The target is a bacterial PIN domain-containing protein.

Target sequence: MKLLLDTHIILWALDDNPRLPLEARRFIMDEKNDIYYSTASVWETAIKYMSRPDKIWIGGSKLSELCRKMGYRMLPIEDRHVMALETLVCHNQDHNDPFDRMMIAQAKADGLKFVTHDYKISFYEEPCVLSV

Starting binder sequence: SLAEIRRLQRQIQETLDKLPITAGQIKGAEGNVAAAEAQVKIEEVKAGGDEDDPDLIAARAKLRHESHELHVLKALYRVGERKLASLRTKLANA

Computed backbone of the complex, before any changes:
Amino acid sequence: MKLLLDTHIILWALDDNPRLPLEARRFIMDEKNDIYYSTASVWETAIKYMSRPDKIWIGGSKLSELCRKMGYRMLPIEDRHVMALETLVCHNQDHNDPFDRMMIAQAKADGLKFVTHDYKISFYEEPCVLSV
Amino acid sequence: SLAEIRRLQRQIQETLDKLPITAGQIKGAEGNVAAAEAQVKIEEVKAGGDEDDPDLIAARAKLRHESHELHVLKALYRVGERKLASLRTKLANA
């Protein structure tokens, strides 16, 4: 499978954090799977590191470097992803994370599964969402 | 193929060459964290309970920065170890 990891999953995987769900760990370690990280995650991490350094241990540049060394493939944001963003339907207005919405759109447009631990993402009726 | 074997051997050697360098950087970063921890204790005493003291705030920010640098280096070292293990498996199967 082609898997697009959300930002928290990436951070837990890089840190070998016990919070990484066992199902997500199995998906990431399966060599049959192609693992992707979005430039949206790099952007989100960079913003958080610059504004909230008490809440995140790594900046966007180092996140991208570690991801590449792990063998994860970068998925840049393209026009088709932005256009797919307009097709997303969320049944619960409580979740409004623009980075998550972009990554769902990328996964939808490019035939990836979006791997996430955030149960609020399940309010998108998108078959590309893979809740762990 | 012989070309794939040589490529894998080169990648293994590159990884082996980098791991001790990163280990040395971790030791240096551990020292930097220890120094920053000591400075926070000094500034806490000087501040006398004032959590808004600018020197105390700066010392805590320095400690956070040094802790992040150490954390990134440890993650980089673990990534190198995983890459080495993966490359050795690929070479054994080549």
């Amino acid at each position: 499978m082609k898997l697009l990891l959300d930002t928290h999953i990436i951070l837990w995987a890089l840190d070998d954090n016990p919070r990484l769900p066992l199902e997500a760990r199995r998906f990431i370690m399966d060599e049959k799977n192609d693992i992707y990280y979005s430039t949206a995650s790099v952007w989100e991490t960079a913003i958080k590191y610059m504004s909230r350094p008490d809440k995140i241990w790594i900046g966007g540049s180092k996140l991208s470097e570690l991801c590449r060394k792990m063998g994860y493939r970068m998925l840049p944001i393209e026009d088709r992803h932005v256009m797919a963003l307009e097709t997303l339907v969320c049944h619960n207005q409580d979740h409004n994370d623009p980075f998550d919405r972009m990554m769902i759109a990328q996964a939808k447009a490019d035939g990836l599964k979006f791997v996430t631990h955030d149960y609020k993402i399940s309010f998108y009726e998108e078959p590309c969402v893979l809740s762990v | 193929s012989l070309a794939e074997i040589r490529r894998l051997q080169r990648q293994i050697q590159e990884t082996l060459d980098k791991l001790p360098i990163t280990a040395g950087q971790i030791k240096g970063a551990e020292g930097n964290v220890a120094a920053a921890e000591a400075q926070v204790k000094i500034e806490e005493v000087k501040a006398g309970g004032d959590e808004d003291d600018p020197d105390l705030i700066a010392a805590r920010a320095k400690l956070r920065h040094e802790s992040h640098e150490l954390h990134v280096l440890k993650a980089l070292y673990r990534v190198g170890e995983r890459k080495l293990a993966s490359l050795r498996t690929k070479l054994a199967n080549a």

Every complex described here is a computed model, so each outcome is a prediction rather than a measurement.

The first design, V72->T/R82->V, scores level with the starting binder. Both positions lie on the binder's second helix. V72 rests against the target's W57, I58 and K62, of which threonine keeps only K62. R82 forms a salt bridge with target D16 and a hydrogen bond to the backbone of A13; valine can make neither, but still meets M70. The lost contacts appear dispensable, and the start remains the current lead.

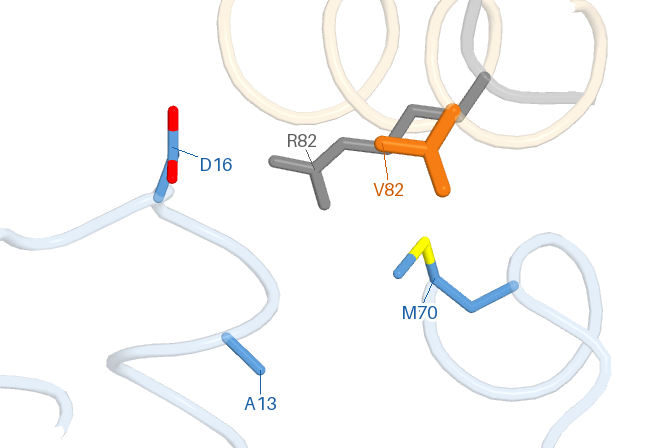
The R82->V swap beside target A13, D16 and M70, with the old side chain in gray, the new one in orange and target residues in blue. Dashes in these pictures mark polar contacts in a single prediction; only those that persist from model to model count as bonds in the text.

H68->L/H71->K scores below the current lead. Binder H68 lies against target Y49, P53 and W57 and hydrogen-bonds to the backbones of P53 and I56. A helical turn away, H71 hydrogen-bonds to target D15 and leans on W57. With both histidines replaced, the model finds no reliable placement for the binder. Losing rings that combine packing with hydrogen bonding is a plausible cause, though the two swaps cannot be judged separately.

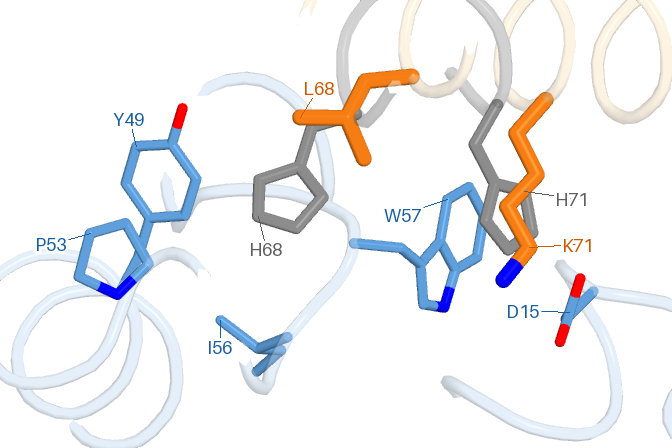
H68->L/H71->K among target D15, Y49, P53, I56 and W57.

With R64->I/H68->N, the design scores far above the current lead. Isoleucine, also on the second helix, covers the same target loop residues as arginine, P53 and D54, with a shorter, uncharged side chain. Asparagine retains the hydrogen bond to the P53 backbone and the contacts with Y49 and W57, while giving up the bond to I56. Neither gains a partner, so the benefit may come from compact side chains fitting this loop more easily. Both swaps are carried forward.

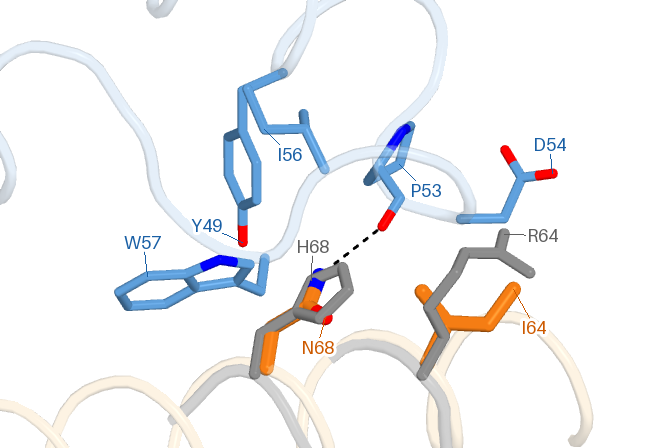
R64->I/H68->N beside target Y49, P53, D54, I56 and W57.

Changing the same pair again, I64->E/N68->M, gives a design that scores far below the current lead. No dependable binding arrangement emerges, leaving only the old contacts as a guide. Glutamate would bring a negative charge close to target D54, and methionine cannot donate the hydrogen bond that asparagine offers the P53 backbone. Either could account for the drop.

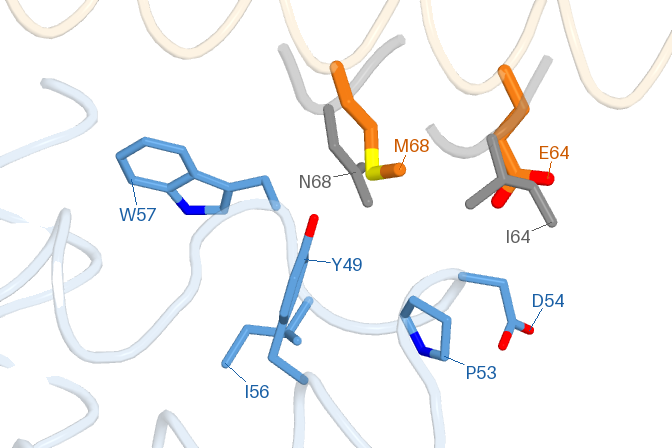
I64->E/N68->M with target Y49, P53, D54, I56 and W57.

The N68->F/V79->W design scores below the current lead. Phenylalanine touches target W57 but loses Y49 and the hydrogen bond to P53. Farther along the helix, V79 sits against target K69 and M70, whereas tryptophan reaches A13, L20, R25, I28, M29 and M70 and hydrogen-bonds to the A13 backbone. These contacts belong to a different binding pose, which suggests that the original one cannot accommodate one or both large rings.

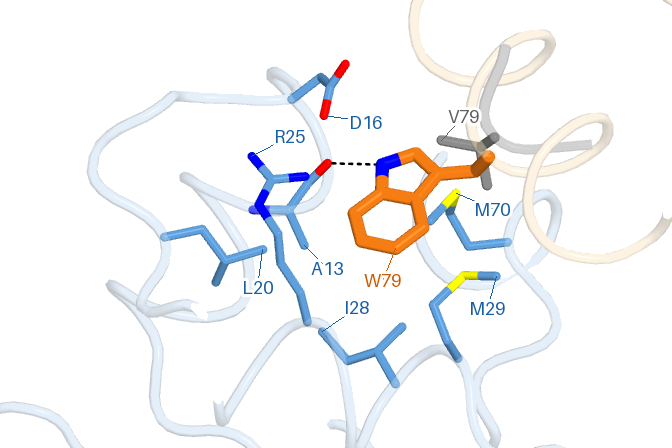
V79->W near target A13, L20, R25, I28, M29 and M70, with the old binder laid onto the new pose.

N68->T/V79->R scores far below the current lead, and its position on the target is uncertain. Threonine is polar, but may be too short to reach the target's P53 backbone as asparagine does. Arginine would replace a small hydrophobic contact with a long, positively charged side chain next to target K69. The paired swaps leave open which matters more.

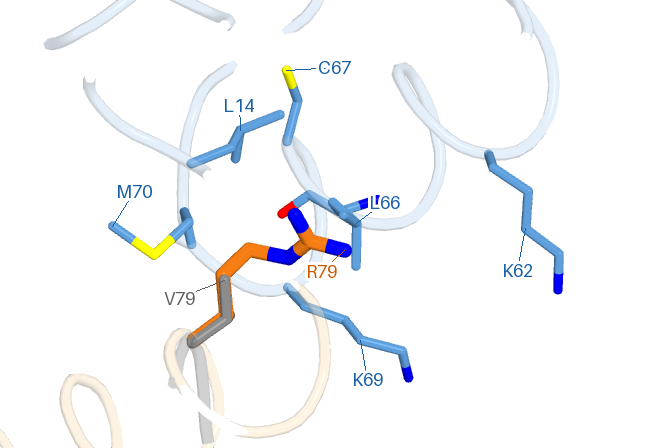
V79->R near target L14, L66, K69 and M70, with the variant laid onto the earlier design's pose.

A single swap on the binder's first helix, K18->M, scores about even with the current lead. K18 lies near the like charge of target K69, while methionine makes no consistent contact with the target. Any repulsion between the two flexible lysines seems to cost little, and K18 stays.

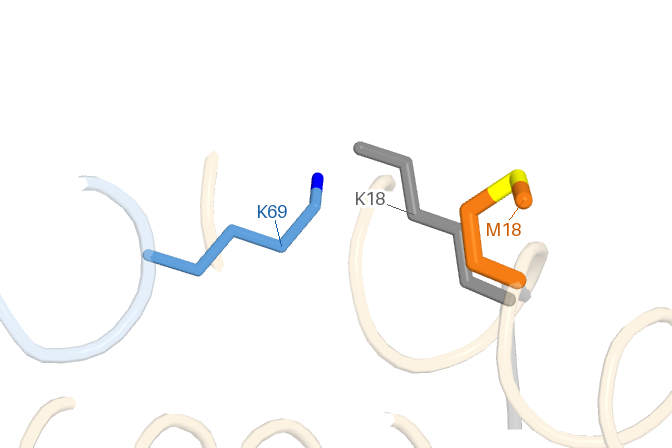
K18->M shown with target K69.

The design carrying N68->I/V72->K scores far below the current lead. The model cannot place it with confidence. Isoleucine removes the side-chain hydrogen bond to the target's P53 backbone, and lysine puts a charge where valine meets target W57, I58 and K62. A positive group between hydrophobic residues and another lysine is probably unwelcome, although its effect is not isolated here.

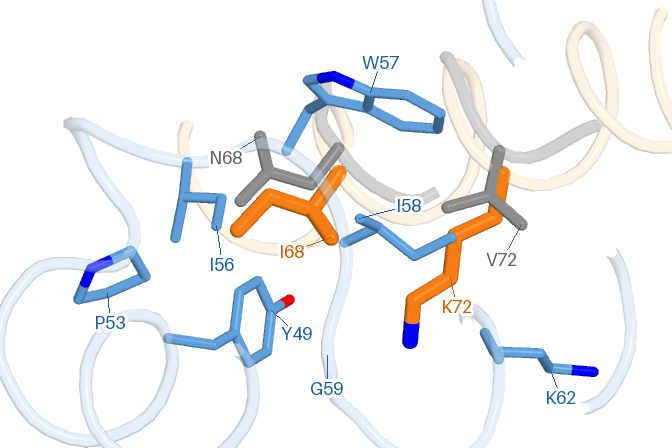
N68->I/V72->K near target Y49, P53, W57, I58 and K62, with the variant laid onto the earlier design's pose.

G80->Y scores above the current lead. Glycine at this second-helix position has no lasting contact with the target, whereas tyrosine lies against target K69. An aromatic ring is a good partner for the long hydrocarbon stem of a lysine, and replacing glycine also tends to steady a helix. Both effects may contribute. Y80 joins I64 and N68 in the current lead.

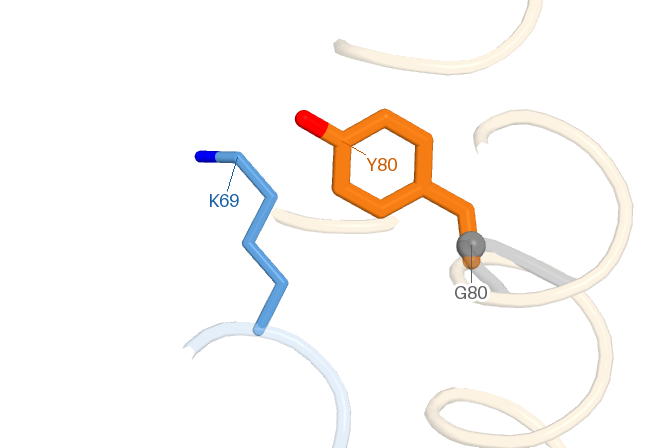
G80->Y beside target K69.

L76->A/R78->K scores on a par with the current lead. Shortening leucine removes its contact with target K69 and leaves alanine just grazing L66. At binder position 78, a salt bridge to target D15 gives way to a hydrogen bond with that residue's backbone. Unless the two effects cancel, neither original side chain looks essential. The swaps are not kept.

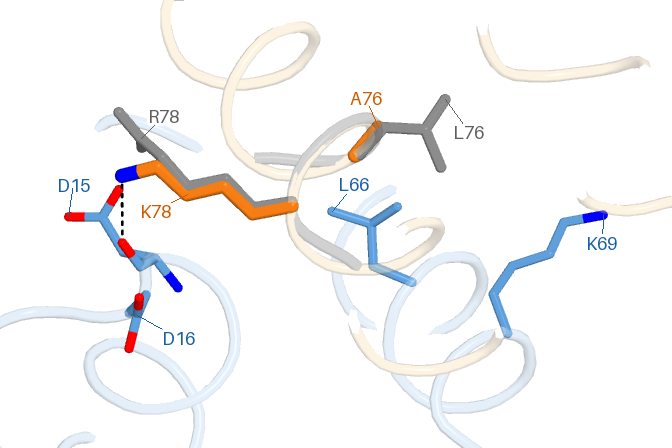
L76->A/R78->K with target D15, D16, L66 and K69.

With H71->Y, the design scores about the same as the current lead. Tyrosine reproduces what histidine does, hydrogen-bonding to target D15 and resting against both D15 and W57. Binder A75 also comes into contact with D15, without evident benefit. The two polar rings seem interchangeable here, and histidine is retained.

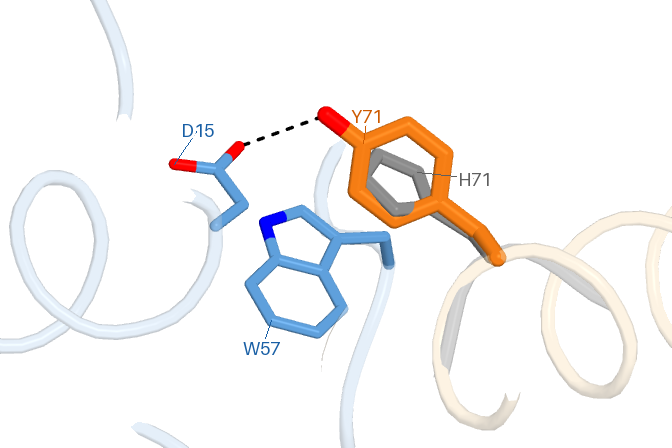
H71->Y beside target D15 and W57.

Y80->F/R82->K scores level with the current lead and is set aside. Phenylalanine keeps the contact with target K69, suggesting that the tyrosine hydroxyl adds little. In the current lead, R82 hydrogen-bonds to the backbones of target A13 and L14 and touches M70. Lysine keeps A13 and M70 and forms a salt bridge with D16, but also approaches the positive charge of target R25.

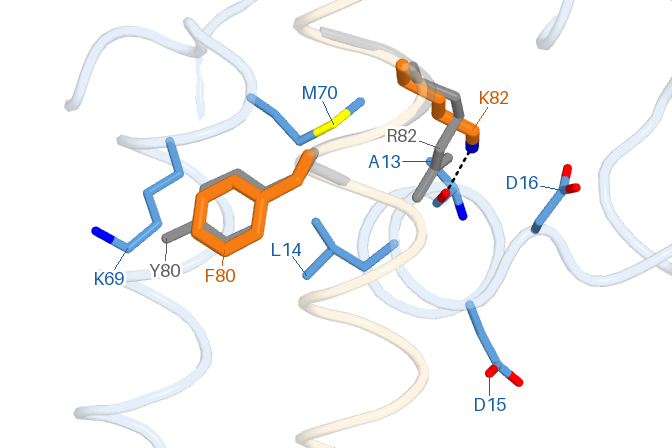
Y80->F/R82->K among target A13, L14, D16, K69 and M70.

The V72->F design scores neither above nor below the current lead. The larger side chain keeps target K62 but trades W57 and I58 for L66. Together with the earlier threonine, this suggests that binder position 72 accepts uncharged residues of quite different sizes. Valine remains in place.

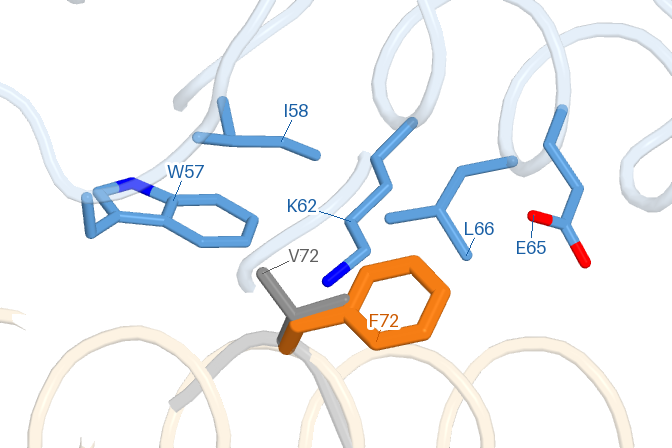
V72->F with target W57, I58, K62, E65 and L66.

H71->F scores below the current lead. Phenylalanine still lies against target D15 and W57, but the hydrogen bond to D15 is gone. The comparison with tyrosine is informative, because the two differ only by a hydroxyl and tyrosine holds level. The likely lesson is that a ring placed against this aspartate should also offer it a hydrogen bond.

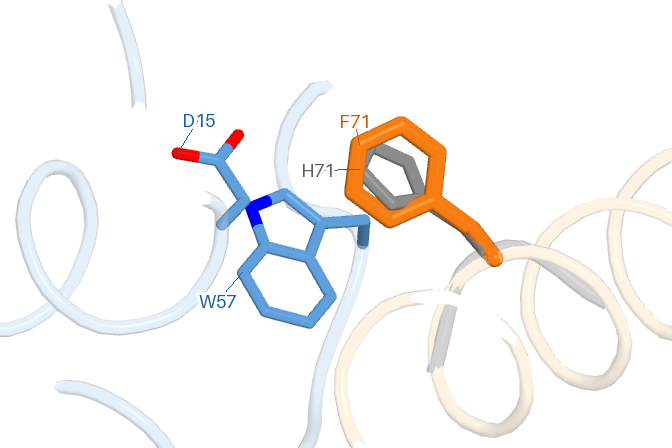
H71->F beside target D15 and W57.

Reversing a charge with K83->E gives a design that scores below the current lead. Binder K83 only brushes target K69, and glutamate makes no persistent contact with the target, so the salt bridge one might expect does not appear. The contacts do not explain this loss.

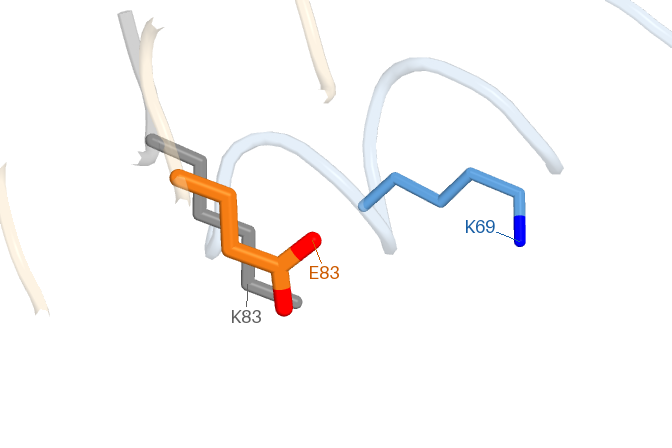
K83->E shown with target K69.

R82->M scores even with the current lead. Methionine gives up arginine's hydrogen bonds to the target's A13 and L14 backbones while staying against M70. Valine, lysine and methionine have all kept that contact without an overall penalty, so the polar bonds from this position appear to add little. Arginine is retained.

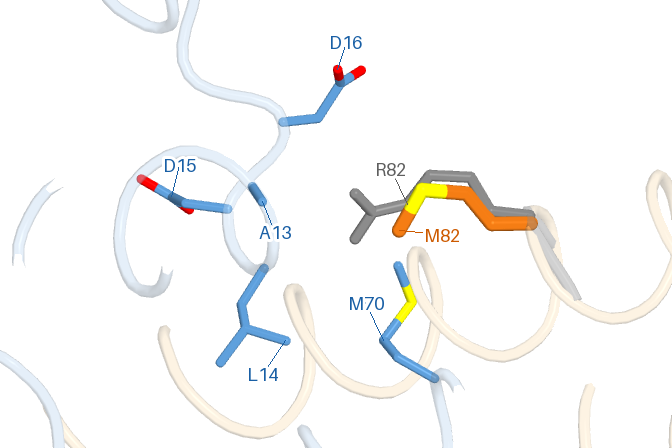
R82->M near target A13, L14, D15, D16 and M70.

The R78->H design scores above the current lead and replaces it. Arginine's salt bridge to target D15 is exchanged for a hydrogen bond to the A13 backbone and packing against D16. Elsewhere, binder A75 gains contact with target D15, while N68 loses target Y49 and R82 loses its bond to A13. Lysine at position 78 also bonded to backbone, in a design that showed no gain, so the advantage may lie in how the compact ring fits or in the accompanying adjustments.

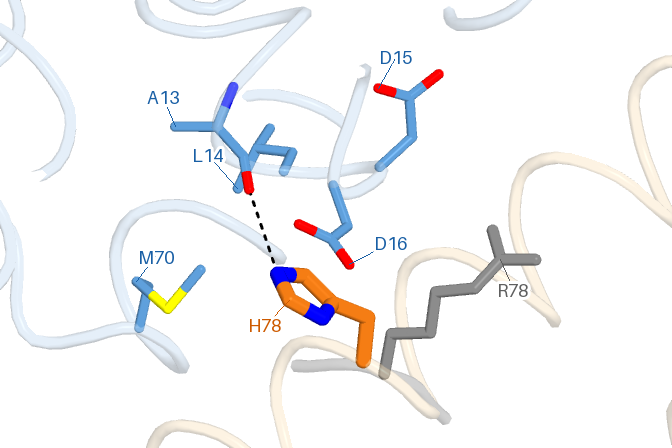
R78->H near target A13, L14, D15, D16 and M70.

The best design overall carries R64->I/H68->N/R78->H/G80->Y. It scores far above the start, and its interface is modeled with confidence.

Final binder sequence: SLAEIRRLQRQIQETLDKLPITAGQIKGAEGNVAAAEAQVKIEEVKAGGDEDDPDLIAARAKLIHESNELHVLKALYHVYERKLASLRTKLANA

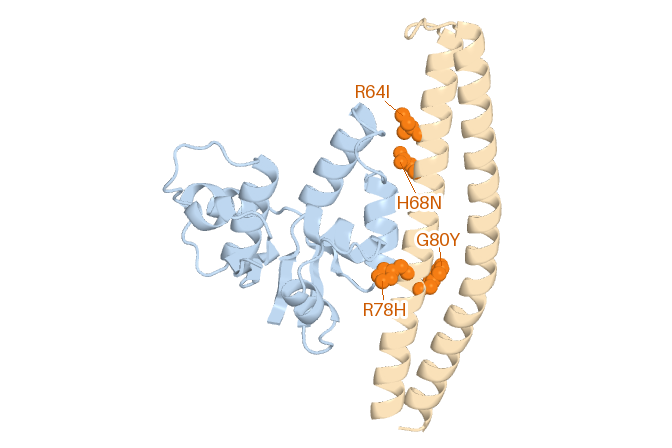
The whole final complex, with the target in pale blue, the binder in pale orange and the side chains that differ from the start as orange spheres.

The predictions favor a binder that lays one helix across the target's P53 to I58 loop, its A13 to D16 segment and the helix bearing K69 and M70. At the loop, the preferred pair is isoleucine at binder position 64 and asparagine at 68, a compact hydrophobic side chain followed by a hydrogen-bond donor that reaches the target's backbone. Position 71 does best with a polar ring, histidine or tyrosine, that touches target W57 and bonds to D15. Histidine is favored at 78, and an aromatic ring at 80 against target K69. Small hydrophobic residues at 75 and 79 complete the face, while 72, 76 and 82 tolerate some variety.

The predictions disfavor removing the hydrogen bond at binder position 71 and placing glutamate at 83. They also argue against hydrophobic residues or threonine at 68, tryptophan at 79, and charges at 64, 72 or 79 that match the neighboring target charge, although each of these warnings rests on paired swaps.